A tryptophan sits in a loop of this target, a GNAT family N-acetyltransferase from Enterobacterales, at a site that also spans helices and strands. Facing it is a 93-residue minibinder.

The target sequence: MKQLSKYIELYRPPHLHLRIQDEADAPDIFTLVQSEQQRLSQTLPWPMSVRHQNDTLNTIKQNRQLFAQGTSAVYVIRWDGKIAGIVGFNTIDGDEAVIGYWIASAFEGKSVAYNAVSALVDWYAKEGELKTFIIKCSVENPRSNRLAQRLGFYFHHLEPQGEKIGQRFLDQNIYYYSPSDKSAG

The starting binder: GKIIESPDGPVDFIVDKEDILEEKENVLKFKLGGAVFVVKFKGEKGVVMRYDKDPDRYLPTEQYLLTRDQVEDPNEDILIITAQKVVSEESAN

Co-folded model of the target and the binder:
């Protein structure tokens, strides 16, 4: 319980603020997802299923329950005070975690994803005893693959048909990063 | 044993007690349908994690939410566990 309280919120001046999703965020997140729905659906399987604000609210409630259980941690990104997207750990198992994120189009070209993921990894590696971080990228998403490489993640393996988007099964490149591992440098 | 899934998320795990691998106050492990499931509780609330491969070496592939009263022990042969499947947002944008 007390260990979780130190993961509620992080400020990384001058631009970045991360805070655990709260139910009060549902209207703003829903509005943003709905306005970005077609773009996000090109690389993510879930945005077309978000039809009502209650869908967003229910997802936030589930994510908060998983956070309390220590198996997920999903944050709202604010950049200069404005909601810029989502970053977090969709899955935490032992000392390993799978990172997920999306950035609003208005915040592209500002290195928001780079800074948010880097800050999240540094935070949990230093404080939370997570040792290994994982990013899963569709082989058809070059921007996500470049980001993983720029963050210092290394290609670990290909997961055949690791993701389904619509009727298509897409292969995924699985990238790992271990901050204490000198072989990564 | 068997797994009964609903399109809307509720899942029933009918677990043969002979397939229970570990049973403690806050942890239950069992094999079912070729997979291993780990249930962990914090207070009255818990999570089920599904592992399609060795849980010591691989990450879970699914998670489910439940409360303790959703674990039923109707007789000496089985446990019945009802849980709600979690939809995960795992992909990078």
């Amino acid at each position: 319980m007390k260990q979780l309280s130190k993961y509620i919120e992080l400020y990384r001046p001058p631009h970045l603020h991360l805070r655990i999703q709260d139910e009060a965020d549902a209207p703003d997140i829903f509005t943003l997802v709905q306005s970005e729905q077609q773009r996000l659906s090109q690389t993510l399987p879930w945005p077309m299923s978000v039809r009502h604000q209650n869908d967003t609210l229910n997802t936030i409630k589930q994510n908060r329950q998983l956070f309390a259980q220590g198996t997920s941690a999903v944050y709202v990104i604010r950049w200069d005070g404005k909601i810029a997207g989502i970053v977090g750990f969709n899955t935490i198992d032992g000392d390993e975690a799978v990172i997920g994120y999306w950035i609003a189009s208005a915040f592209e070209g500002k290195s928001v994803a780079y800074n948010a993921v880097s800050a999240l990894v540094d935070w949990y590696a230093k404080e939370g005893e997570l040792k290994t971080f994982i990013i899963k990228c569709s082989v058809e998403n070059p921007r996500s693959n470049r980001l993983a490489q720029r963050l210092g993640f290394y290609f670990h393996h290909l997961e055949p048909q690791g993701e389904k988007i619509g009727q298509r099964f897409l292969d995924q490149n699985i990238y790992y990063y271990s901050p204490s591992d000198k072989s990564a440098g | 044993g068997k797994i009964i899934e609903s399109p809307d998320g509720p899942v029933d795990f009918i677990v043969d007690k002979e397939d229970i691998l570990e049973e403690k106050e806050n942890v239950l492990k069992f094999k079912l349908g070729g997979a291993v499931f780990v249930v962990k509780f914090k207070g009255e609330k818990g999570v089920v994690m599904r592992y399609d491969k060795d849980p010591d070496r691989y990450l879970p592939t699914e998670q489910y939410l439940l409360t303790r009263d959703q674990v039923e022990d109707p007789n000496e042969d089985i446990l019945i566990i009802t849980a709600q499947k979690v939809v995960s947002e795992e992909s990078a944008n």

Every gain, loss and tie below, like every structure, is computed rather than measured. Each variant builds on the current lead, the best design so far, and is compared with it.

We start with N93→V at the tip of the binder's tail, where asparagine only grazes target T43, L44, Y101 and N141. Here's my read on the prediction: probably a gain in affinity. Valine settles against target Y101, C137 and S144, likely giving the tip a better fit, and this becomes the current lead.

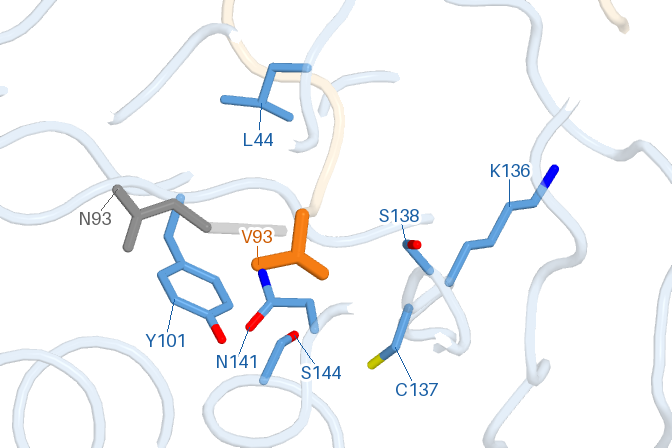
Binder N93→V near target Y101, C137 and S144, with the old side chain gray, the new one orange and target residues blue. Dashes in these pictures mark polar contacts in a single prediction; the description keeps to bonds found in a majority of the models.

F41→G/V93→E replaces that valine and a strand phenylalanine that skims target Q69. Predicted affinity turns out about unchanged, so the lead stays. Glutamate forms a salt bridge with target R39 and lies against Y101 and W102, but nears the negative E108. Those effects may cancel, though the glycine's share can't be separated.

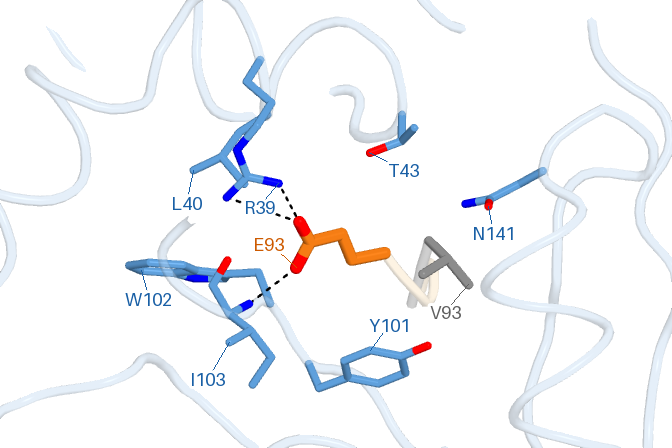
Binder V93→E with target R39, Y101 and W102.

M49→N changes a strand methionine resting on target T71. With it, the modelled complex seems far more loosely bound. No reliable pose emerges, so I can only infer that short, polar asparagine fails to replace methionine's packing.

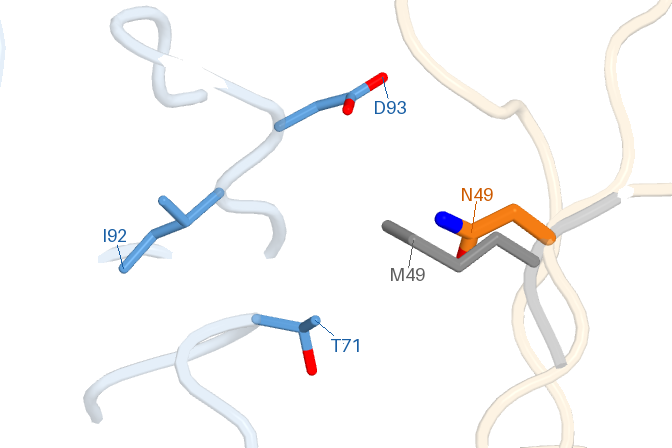
Binder M49→N with target T71, I92 and D93.

In K45→E/E89→Q, the strand lysine hydrogen-bonds through its backbone to target Q69, while the tail glutamate touches target T59 and the loop tryptophan, W46. This variant is predicted to leave the binder better able to bind. Binder E45 hydrogen-bonds to target Q69, and binder Q89 keeps its neighbours while adding a hydrogen bond to T59. Either change could be responsible, and both carry forward.

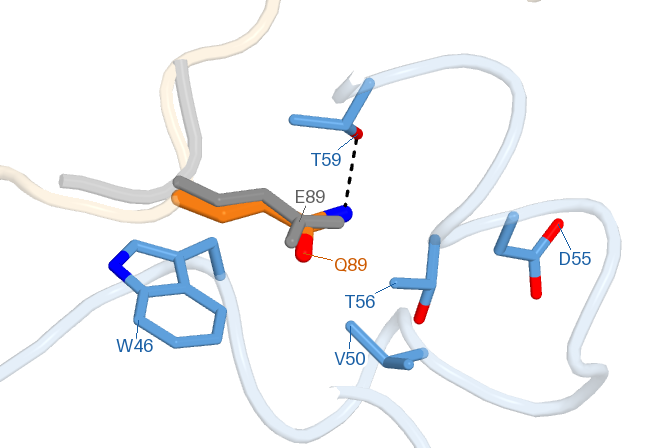
Binder E89→Q with target W46 and T59.

S88→T adds a methyl group to a tail serine that brushes target W46 and N90. My read on the computed result: probably no real difference. Threonine leans on target N90, but binder E90 now sits near the like-charged target E163, perhaps offsetting that. The lead keeps serine.

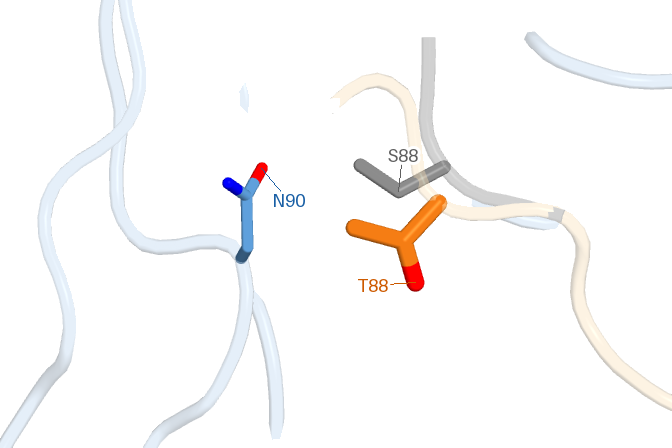
Binder S88→T with target N90.

Y51→R/Q89→H swaps a strand tyrosine hydrogen-bonded to target D93 and the glutamine bonded to target T59. Computed affinity turns out lower. Arginine makes a salt bridge with D93, while histidine holds target W46 but loses T59. Either could be at fault, and a new salt bridge evidently guarantees nothing.

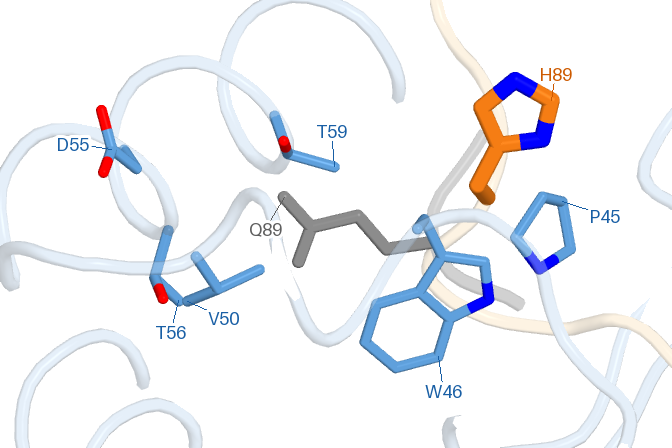
Binder Q89→H with target W46 and T59.

L59→P alters a loop leucine lying against target I134. The predicted complex seems more loosely bound. Proline keeps I134 and also reaches target V98, so the contacts don't explain the loss. Its ring may constrain the loop unfavorably.

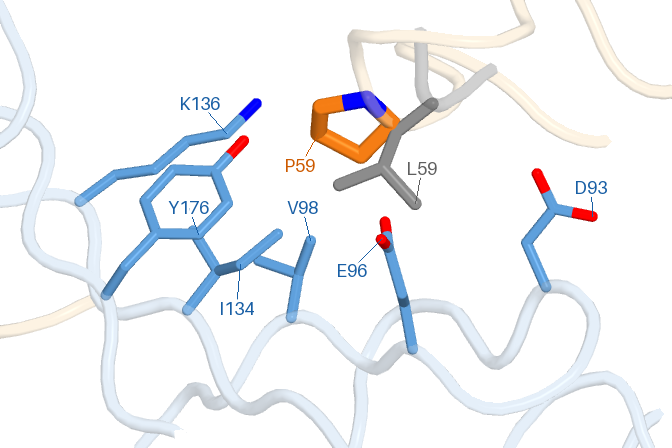
Binder L59→P with target V98 and I134.

L65→N/A92→E changes a strand leucine seated on target helix residues Q62, Q65 and L66, plus a tail alanine touching target Y101. The variant is expected to be far less able to bind. The pose is too uncertain to read; lost nonpolar packing and a bulky new charge could both contribute.

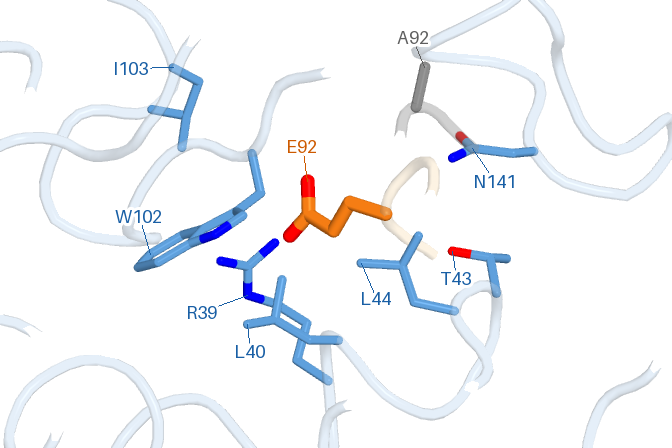
Binder A92→E, laid onto the earlier design's pose, with target R39, L44 and W102.

K42→H replaces a strand lysine that runs along target Q69 and hydrogen-bonds to the backbone of A68. I read the prediction as a probable loss in affinity. Histidine hardly reaches Q69, and binder V47 slips off target L66 and Q69. Lysine's length and flexibility likely matter here.

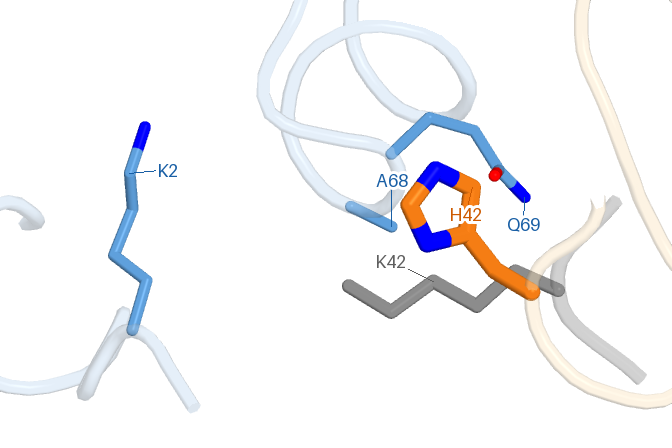
Binder K42→H with target A68 and Q69.

V86→L enlarges a tail valine that sits on target L66. Predicted affinity turns out much lower. Leucine keeps L66 and adds target Q62, so contacts alone can't account for the drop. Valine's compact, branched shape may suit the local backbone better.

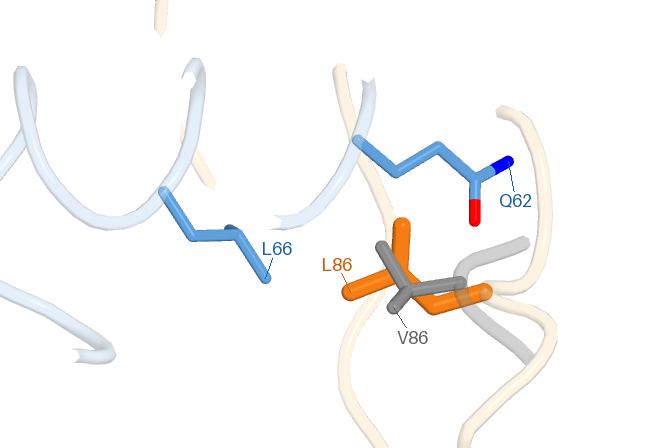
Binder V86→L with target Q62 and L66.

V93→N restores the original tip, where the current lead's valine touches target L44. The modelled complex seems more loosely bound. Asparagine meets target Y101 and bonds through its backbone to N141, but binder A92 loses its hold on Y101. Again, valine appears the better fit.

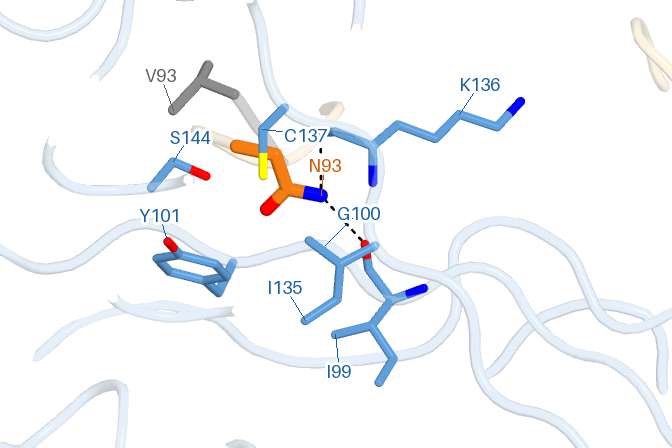
Binder V93→N with target Y101, C137 and S144.

E90→I changes a tail glutamate that lies against target V74 and I86, its backbone hydrogen-bonded to target N90. This is predicted to leave the binder far better able to bind. Isoleucine keeps those contacts and spreads onto target G88, N90 and G100. A hydrocarbon side chain probably suits this largely nonpolar strand surface, where a charge pays to shed its water. This is the new lead.

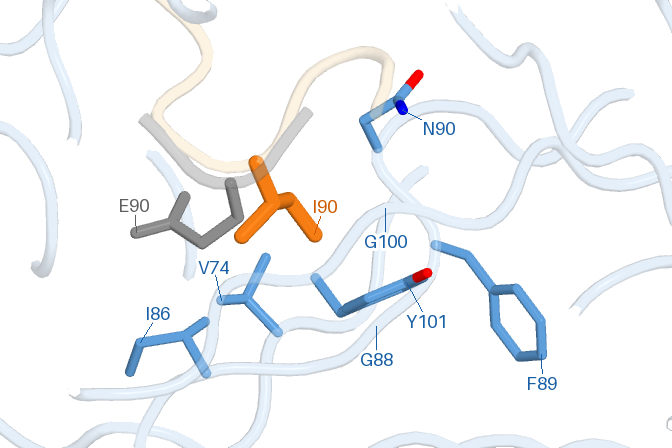
Binder E90→I with target V74, I86, G88 and G100.

V93→S shrinks the tip, which now rests on target Y101 and S144, its backbone bonded to K136, N141 and S144. My read on the model: probably a loss in affinity. Serine hydrogen-bonds to the backbone of target Y101 and keeps N141, apparently too little to repay the lost packing and backbone bonds.

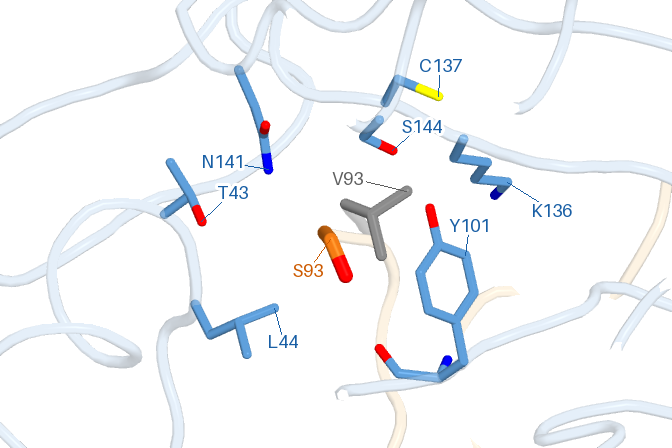
Binder V93→S with target Y101, K136 and N141.

E45→R reverses the charge of a strand residue whose backbone bonds to target Q69. Computed affinity comes out essentially unchanged, and glutamate stays. Arginine makes the same backbone bond, which suggests that charge matters little here.

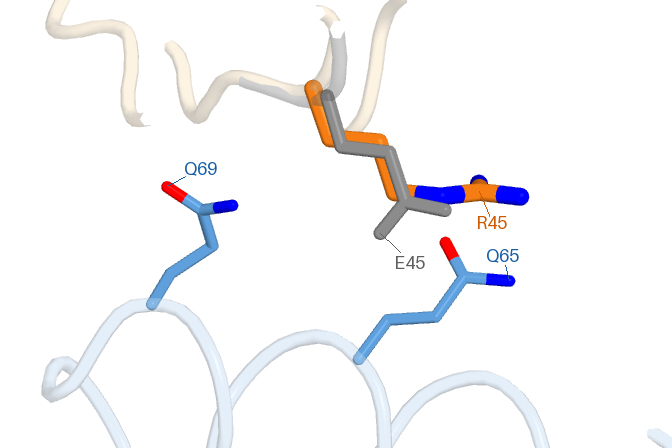
Binder E45→R with target Q65 and Q69.

L65→N now comes alone, removing the leucine from target Q62, Q65 and L66. The predicted complex seems more loosely bound. Asparagine bonds to the backbone of target Q62 and touches Q65 but gives up L66, while binder K85 and V87 lose backbone bonds to Q62. Leucine-to-leucine packing is likely worth more than the new polar contact.

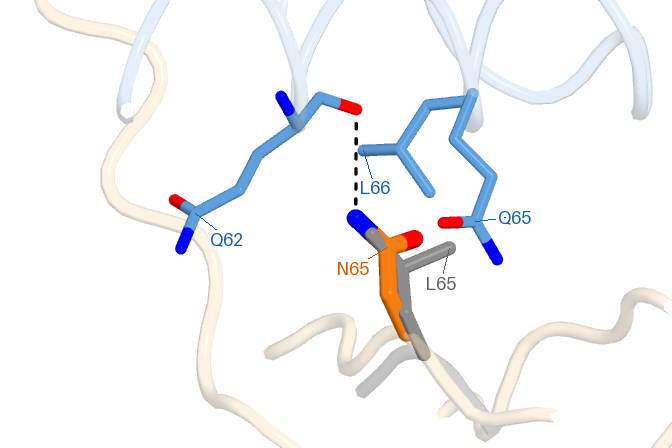
Binder L65→N with target Q62, Q65 and L66.

K42→I/M49→N replaces the lysine on target Q69 and the methionine on target T71. The binder is expected to be much less able to bind. Isoleucine touches Q69 without a hydrogen bond, and asparagine leaves T71, only grazing target D93. Binder Q63 also loses its bonds to target T71 and N90. Given its showing alone, M49→N is the likelier culprit.

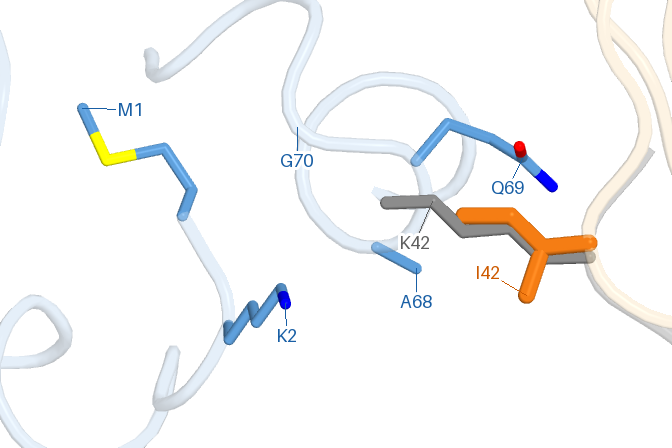
Binder K42→I with target A68 and Q69.

S88→T returns on the current lead, whose serine still only brushes target W46 and N90. Here's my read on this prediction: probably a gain in affinity. Threonine hydrogen-bonds to target N90 and, through its backbone, to target N63, and it is kept. Only E90→I separates this background from the earlier tie, so that neighbour may shift the tail to where threonine is useful.

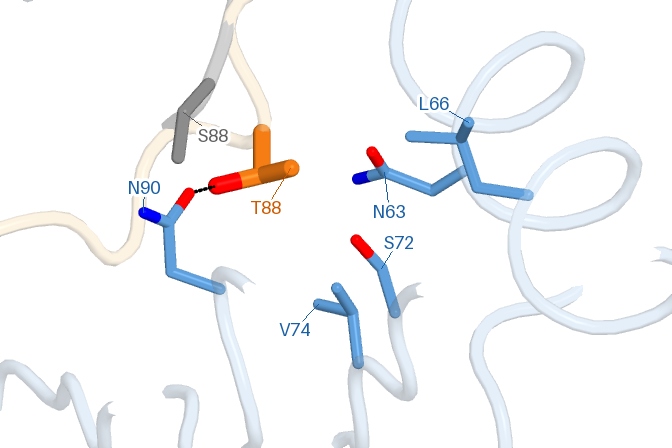
Binder S88→T with target N63 and N90.

The best design overall carries K45→E/S88→T/E89→Q/E90→I/N93→V and is predicted to bind far better than the start, with a confidently modelled interface.

Its sequence: GKIIESPDGPVDFIVDKEDILEEKENVLKFKLGGAVFVVKFKGEEGVVMRYDKDPDRYLPTEQYLLTRDQVEDPNEDILIITAQKVVTQISAV

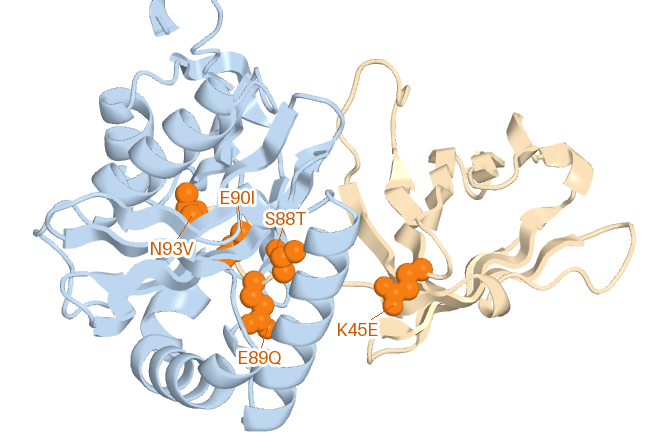
The whole final complex, target pale blue and binder pale orange, with side chains that differ from the start as orange spheres.

So what does this target want? In the binder's tail, the predictions most favor nonpolar I90 against target V74 and I86, with T88 alongside to hydrogen-bond to target N90. They prefer valine to leucine at 86, and to asparagine or serine at 93. Binder Q89 appears to suit target W46 and T59, though it was never changed alone.

Elsewhere on the binder, they favor keeping hydrophobic M49 on target T71, L65 on target L66 and L59 on target I134, with the long K42 reaching target Q69. Binder position 45 accepts either charge. The changes to avoid are asparagine at 49 or 65, proline at 59, histidine at 42 and the pair Y51→R/Q89→H, even where the model shows an appealing new contact.